Scientist: What is the target?

Colleague: A 4,5-dioxygenase from Bdellovibrionota, possibly just one domain of it.

Scientist: And the site?

Colleague: A histidine cluster with neighbouring loops and strands. Every binding effect here is a prediction drawn from computed structures, not a measurement.

Scientist: The target sequence is MIFSSYHFHLYFSSHQMEIANALAAQIAEEFQLQVGRVWDRPVGPHPINSCQITVPYEKFESLASWLLVHRQGLDIFIHPEGEDDLVDHRDHIMWIGRSYDLKLDIFKK

The starting nanobody, numbered sequentially, is EVQLVESGGGLVQAGESLRLSCAASGSTLPFDSMGWYRQPPGKQREGVAAIYYRNWTLYAESVKGRFAISKANAKNTVYLQMNSLRPEDTAVYYCKVSLGDISYWGQGTQVTVSS

Predicted complex (target, then binder):
């Protein structure tokens, strides 16, 4: 099974807010990708500030490779857009940089 | 709490059109994305189309040029215009919306396309 799209979540602390905004804007422009809102608080399963980037399959490799060099200390949480939020956030995951404990209970019935 | 009400499904002949609607309630924030998935008989659920906060759209290859997704922000409603329907489009169609990476799913609406 090949997923058609992925989420890359830029994770950052409040003191990194300007860096995160600039990096999100750079990614949107250079990769022509949909960049979501920059959250200055935890939302959903994400334990700190974050910004979601929706990445079609065709752009996964190029963005991941670019972020290894250009993430500027932000940590990146990667998962596919599958059928099950819990599986997507617990099992089918990748990290660039530090990993975090997600608030997975929000997905349990 | 987010709730979704889907409508517009039904039985149609190949080549005809249907328009699906999904009205969302229970959120004071705009959704990050709204879209449609479908589950054909005996198969896994698959993505059909999505529209994002800044109106970017994605479509499955099998529906490009035939289906069009749109939204009405004032009504928190997403639409799927399905033209040139084929028997293989037969499926239960599910509305999905996302906010803060939490997915909310509708109950599904049956679309049946006879030859």
């Amino acid at each position: 099974m090949i997923f058609s799209s992925y989420h890359f979540h830029l994770y950052f602390s409040s003191h990194q807010m300007e860096i995160a905004n600039a990096l999100a804007a750079q990614i949107a422009e250079e990769f022509q990708l949909q960049v979501g809102r920059v959250w200055d608080r935890p939302v959903g399963p994400h334990p700190i500030n974050s910004c979601q980037i929706t990445v079609p399959y065709e752009k996964f490799e190029s963005l991941a490779s670019w972020l290894l060099v250009h993430r500027q200390g932000l940590d990146i949480f990667i998962h596919p857009e599958g059928e099950d939020d819990l599986v997507d956030h617990r099992d089918h995951i990748m990290w660039i940089g530090r990993s975090y404990d997600l608030k997975l209970d929000i997905f349990k019935k | 709490e987010v709730q979704l009400v889907e409508s517009g499904g039904g039985l149609v002949q190949a080549g005809e059109s249907l328009r699906l609607s999904c009205a969302a309630s229970g959120s004071t924030l705009p959704f990050d994305s709204m879209g449609w998935y479908r589950q054909p008989p005996g198969k896994q659920r698959e993505g059909v189309a999505a529209i994002y906060y800044r109106n970017w759209t994605l479509y499955a290859e099998s529906v490009k040029g035939r289906f069009a997704i749109s939204k009405a922000n004032a009504k928190n409603t997403v639409y799927l215009q399905m033209n040139s329907l084929r028997p293989e489009d037969t499926a239960v169609y599910y509305c999905k919306v996302s906010l803060g990476d939490i997915s909310y799913w509708g109950q599904g609406t049956q679309v049946t396309v006879s030859s």

Each variant is compared with the reference, the best design so far. The binder's Y52 lies against target Q34 and T54, while its K96 grazes target E81. Is Y52K with K96R favourable?

Colleague: Neutral, by prediction, so the reference stays. K52 keeps the Q34 contact and hydrogen-bonds to T54, while R96 remains peripheral. Gains and losses elsewhere may cancel.

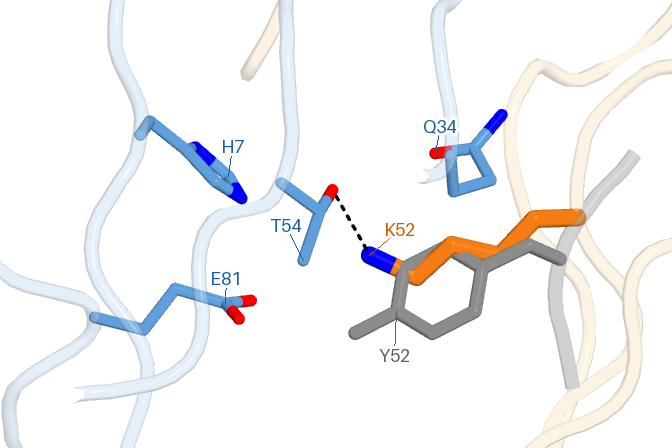
Y52K near target Q34 and T54, with the old side chain gray, the new one orange and target residues blue. In every panel, a dashed line is a polar contact in that particular model; a bond that most other predictions lack is treated as absent in the text.

Scientist: F31 in CDR1 only brushes target R37. How does F31D change affinity?

Colleague: It probably lowers it sharply. D31 forms a salt bridge with R37, but binder P30 and R54 lose their hydrogen bonds to the target. The phenylalanine may support the loop's shape.

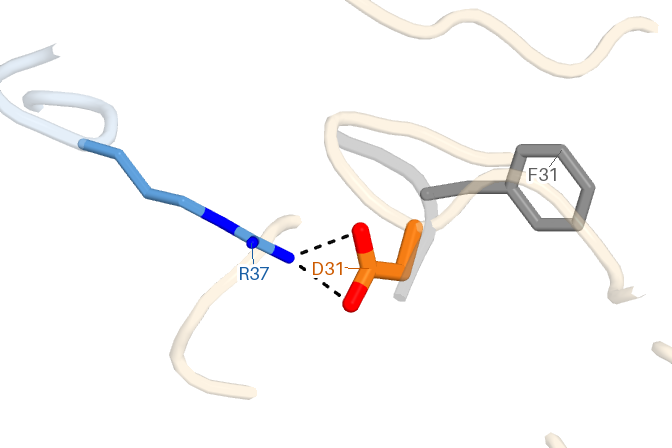
F31D beside target R37.

Scientist: L29 rests on target W39, P30's backbone bonds to R37, and D101 in CDR3 hydrogen-bonds to target H7, H9, H46, H79 and H89. Would L29V, P30F and D101N help or hurt?

Colleague: They are predicted to hurt badly, leaving no reliable binding arrangement. The histidines may need aspartate's charge, but the CDR1 swaps could also be responsible.

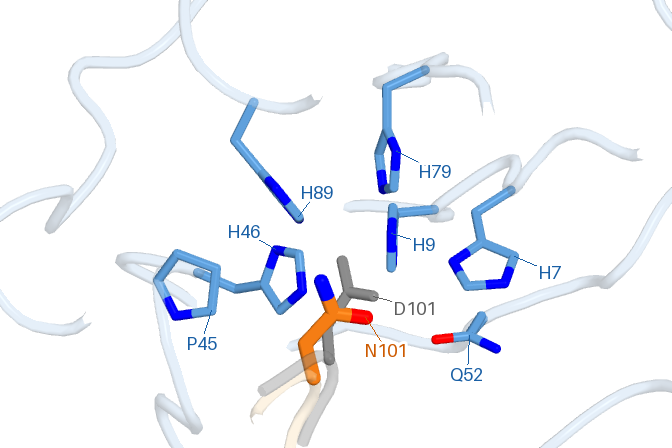
D101N among target H7, H9, H46, H79 and H89.

Scientist: I102 in CDR3 contacts target G44 and I106. Rank I102W, with Y52S and K96H at the positions discussed earlier, against the reference.

Colleague: The reference is expected to bind far more strongly. The variant cannot be placed with confidence. Tryptophan might crowd the site, or serine give up useful packing.

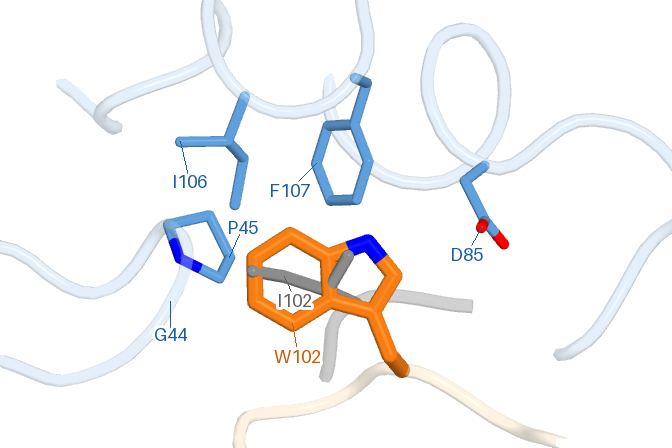
I102W near target G44, I106 and F107.

Scientist: Explain what I102V alone does at that G44 and I106 contact.

Colleague: It enhances predicted binding and becomes the reference. V102 nestles against target I106 and F107, suggesting that the shorter branched chain fits this hydrophobic patch better.

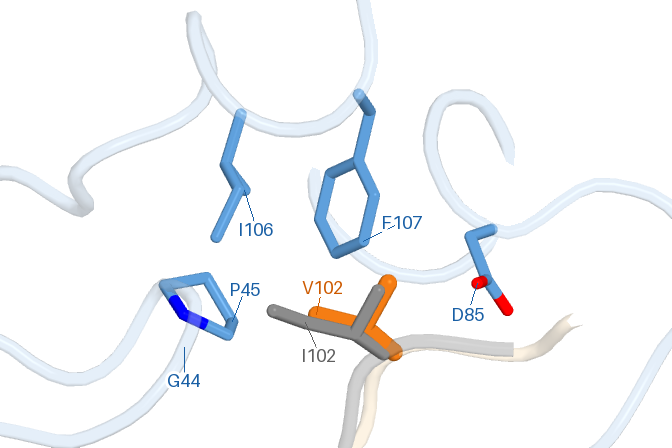
I102V beside target G44, I106 and F107.

Scientist: In CDR2, R54 bonds to target V35's backbone and L58 has no lasting contact. Are R54P and L58S favourable together with D101F at the histidines?

Colleague: No, strongly unfavourable in the prediction, with no dependable placement. Phenylalanine cannot reproduce aspartate's hydrogen bonds, a plausible cause, though proline could also distort CDR2.

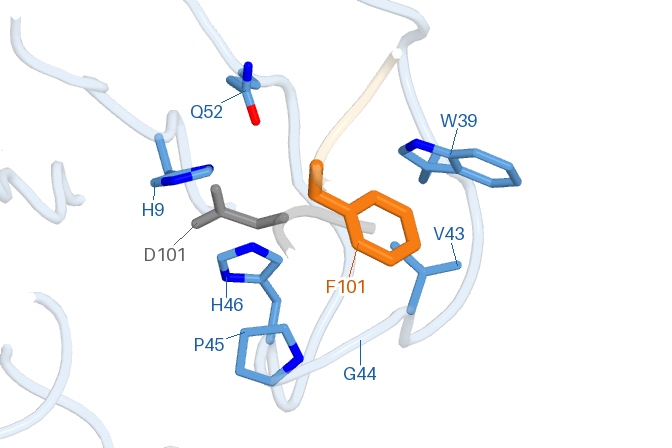
D101F near target H9, P45 and H46.

Scientist: D32 in CDR1 forms a salt bridge with target R37, and S103 in CDR3 bonds to target D85 through backbone and side chain. How do D32E and S103R change affinity?

Colleague: They probably lower it. R103 pairs with D85 and bonds to G82's backbone, but E32 leaves R37 for W39, and P30 loses its R37 bond too. The new pairing apparently cannot compensate.

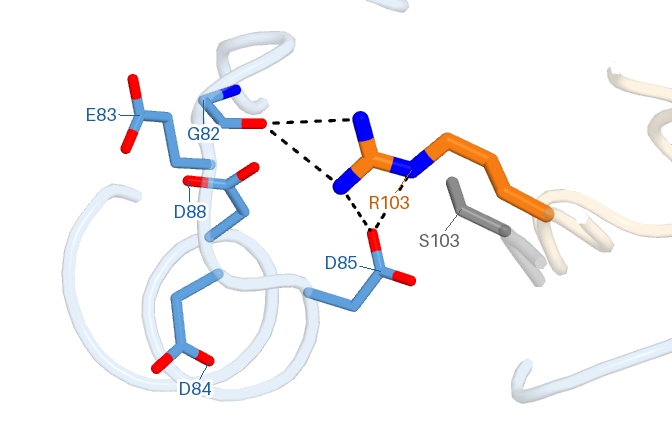
S103R near target G82 and D85.

Scientist: G100 in CDR3 skims the target loop from V43 to H46. Would G100N help or hurt, with D32Y at the R37 salt bridge?

Colleague: The pair is expected to hurt severely, and no convincing complex emerges. Tyrosine removes the charge facing R37, and both swaps add bulk, so either could contribute.

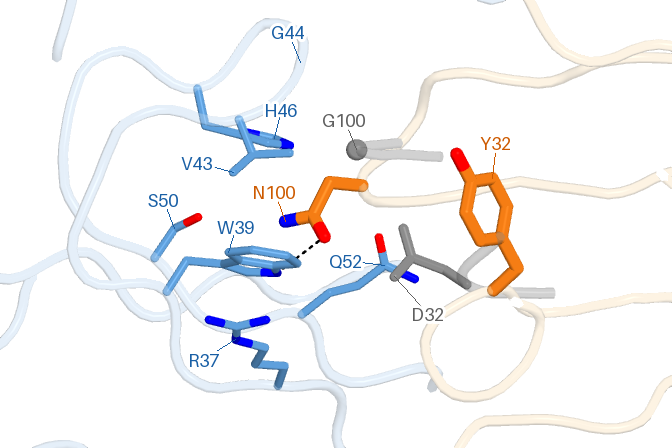
G100N and D32Y near target R37, W39 and V43.

Scientist: Y53 in CDR2 leans on target R37. Rank Y53L, plus G100A beside that V43 loop, against the reference.

Colleague: The variant appears stronger in the prediction and becomes the reference. L53 keeps the R37 contact, A100 meets V43, and D101 adds packing against P45 and H89. Alanine's methyl may fill a small gap, though neither swap is tried alone.

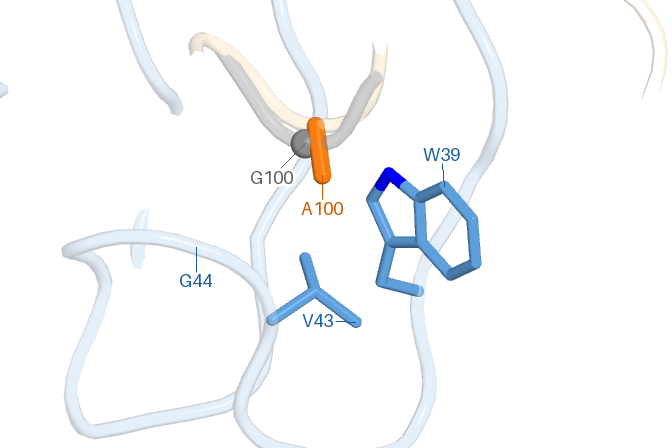
G100A beside target W39, V43 and G44.

Scientist: T28 in CDR1 and T57 in CDR2 make no sustained contact, while R54 bonds to target V35's backbone. Explain what T28S, R54G and T57P do.

Colleague: They enhance modelled binding, and all three carry forward. None of the new residues holds the target, but binder Y37 now bonds to G82's backbone, Y52 reaches E81, and W56 gains contact with Q32. Glycine and proline may reshape CDR2, although the contacts don't establish the cause.

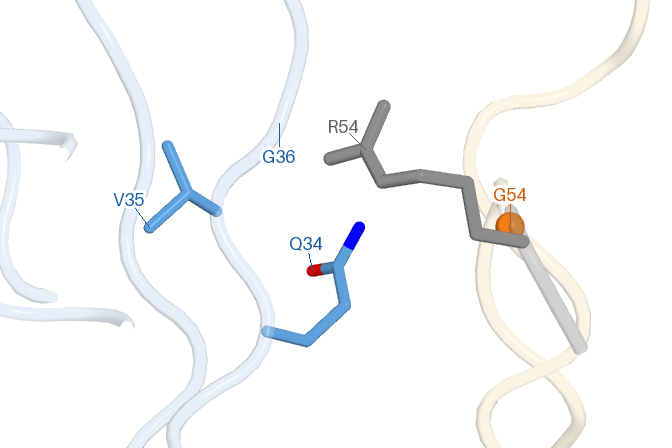
R54G near target Q34, V35 and G36.

Scientist: D101 still holds the histidines, and S103 holds target D85. Is D101Q with S103F favourable?

Colleague: No, it is predicted to be unfavourable. F103 lies against D85, H89 and F107, but Q101 bonds only to H46 and Q52. Added packing seems a poor trade for the lost polar network.

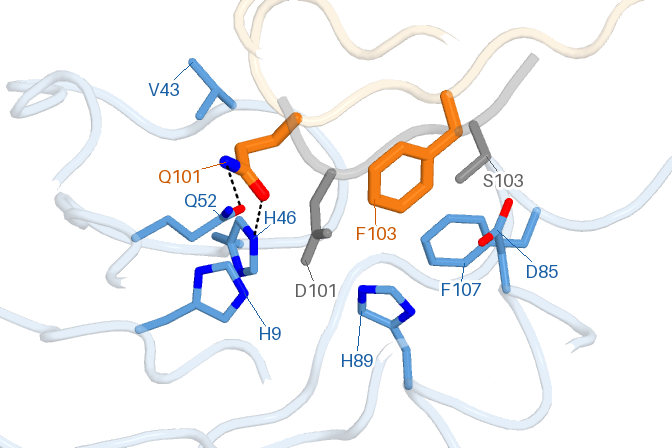
D101Q and S103F near target H46, Q52, D85, H89 and F107.

Scientist: L29 touches target W39, D32 pairs with R37, and W56 in CDR2 covers Q32, L33 and Q34. How do L29T, D32W and W56K change affinity?

Colleague: They probably lower it greatly. T29 loses contact, W32 trades the salt bridge for packing on W39 and V43, and K56 retains only Q34. Several supports go at once, so the blame can't be divided.

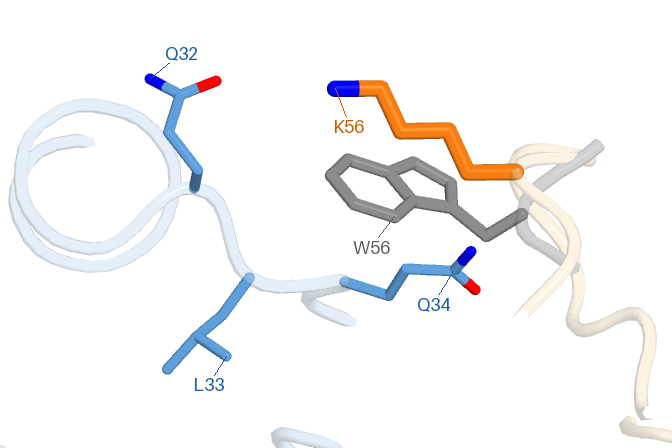
W56K beside target Q32, L33 and Q34.

Scientist: P30's backbone bonds to target R37, and V102 now only grazes G44, D85, I106 and F107. Would P30Q and V102F help or hurt?

Colleague: Neither, really, by prediction, so the reference stays. Q30 keeps the backbone bond, which needs no particular side chain. F102 presses on I106 and F107, but L29 loses W39, perhaps offsetting that.

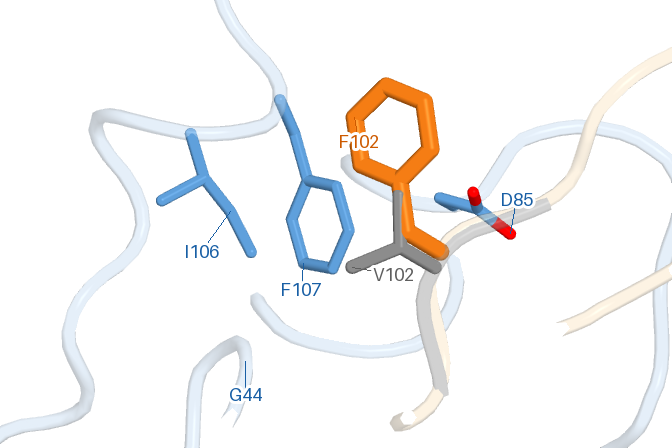
V102F beside target I106 and F107.

Scientist: W56 spans target Q32 to Q34. Rank W56L alone against the reference.

Colleague: The reference is computed to bind more strongly. L56 scarcely reaches Q34, and binder Y52 and L53 lose contacts with E81 and Q34 respectively. The broad ring likely seats CDR2 in a way leucine cannot.

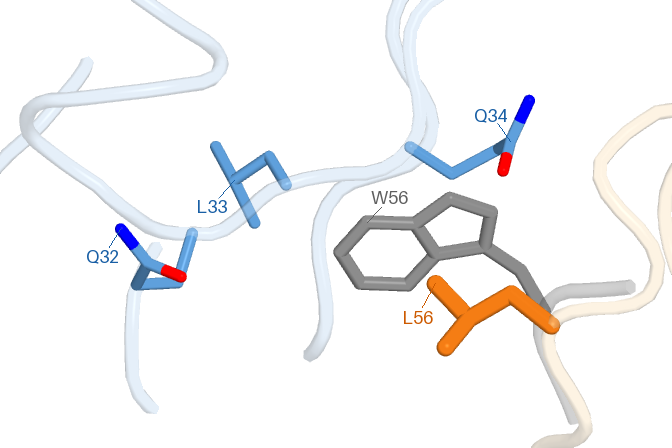
W56L near target Q32, L33 and Q34.

Scientist: D32 pairs with target R37, S103 bonds to D85, and Y52 contacts Q34, T54 and E81, hydrogen-bonding to the last. Explain what D32L, Y52M and S103G do.

Colleague: They greatly impair predicted binding, and the complex has no trustworthy arrangement. Each swap removes a polar group that engaged the target, so the losses may add up.

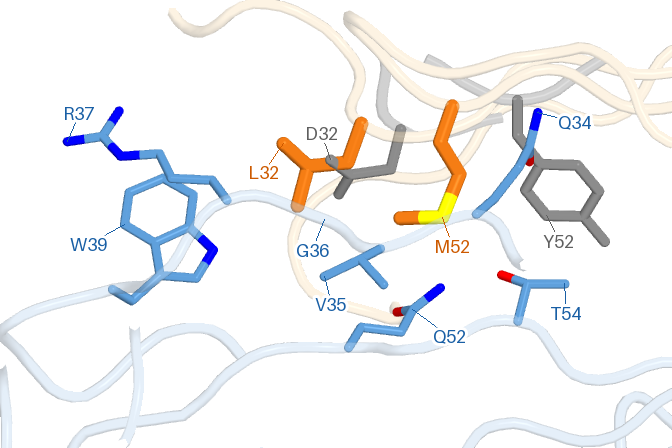
Y52M and D32L near target Q34, R37 and T54.

Scientist: Is D32Q alone favourable at the R37 salt bridge?

Colleague: No, it is expected to be very unfavourable. Q32 hardly touches R37 or Q52, and binder L53 loses its hold on Q34 and R37. A longer, neutral amide seems unable to replace this carboxylate.

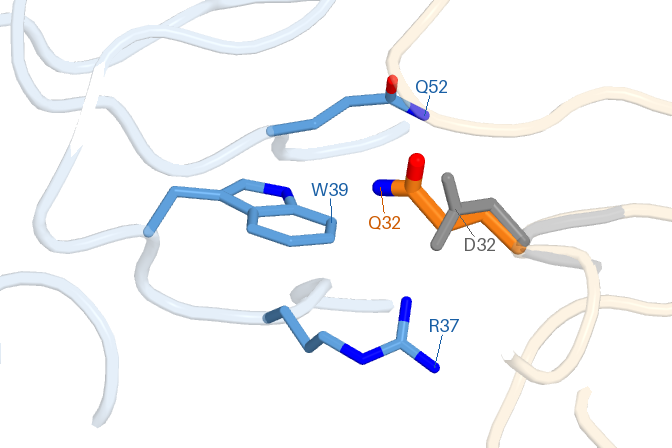
D32Q near target R37, W39 and Q52.

Scientist: D32 holds target R37, Y52 spans Q34, T54 and E81, and A100 touches V43. How do D32E, Y52N and A100N change affinity?

Colleague: They probably lower it steeply. N100 keeps V43, but N52 retains only Q34, and E32 misses R37, as do P30 and L53. Glutamate again forms no bridge, suggesting that length matters alongside charge, though the other swaps cloud that reading.

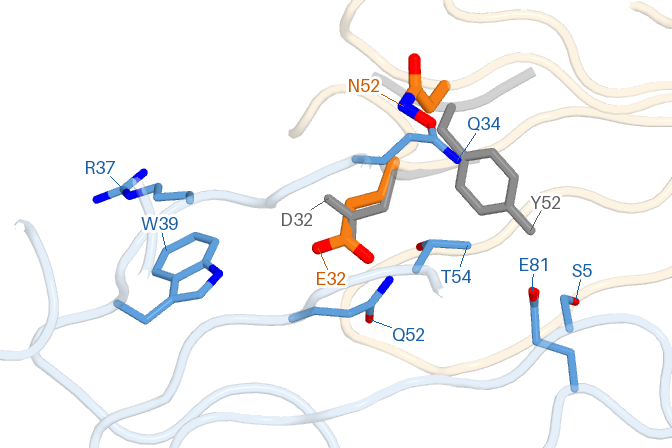
Y52N and D32E near target Q34, R37, T54 and E81.

Scientist: Which design is best overall?

Colleague: The one carrying T28S, Y53L, R54G, T57P, G100A and I102V. It is predicted to bind far better than the start, with a confidently modelled interface.

Its sequence is EVQLVESGGGLVQAGESLRLSCAASGSSLPFDSMGWYRQPPGKQREGVAAIYLGNWPLYAESVKGRFAISKANAKNTVYLQMNSLRPEDTAVYYCKVSLADVSYWGQGTQVTVSS

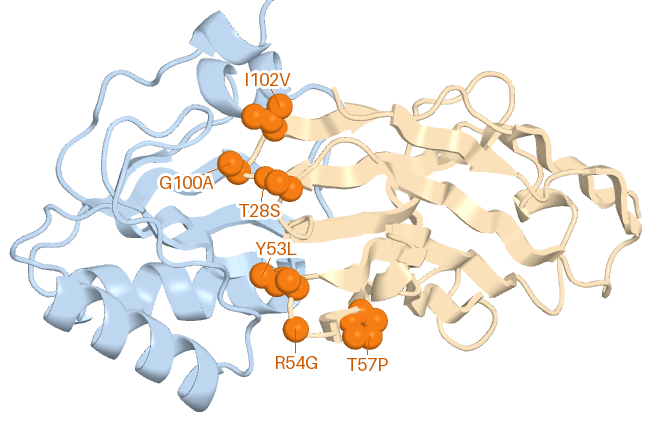
The final complex, with the target pale blue, the binder pale orange and side chains that differ from the start as orange spheres.

Scientist: What does this target want from a binder?

Colleague: The predictions favor two aspartates, D32 facing target R37 and D101 among the histidines. Every variant replacing either fares worse, though only D32 is swapped alone.

They also favor a broad aromatic at binder position 56 over target Q32 to Q34, and valine over isoleucine at 102, near I106 and F107. With less direct evidence, they support A100 against V43, L53 against R37, Y52 reaching E81, and S103 bonding to D85.

Avoid shrinking W56, putting aspartate in place of F31, or lengthening or neutralizing the two aspartates. In these models, a new salt bridge or extra packing rarely makes up for disturbing those anchors.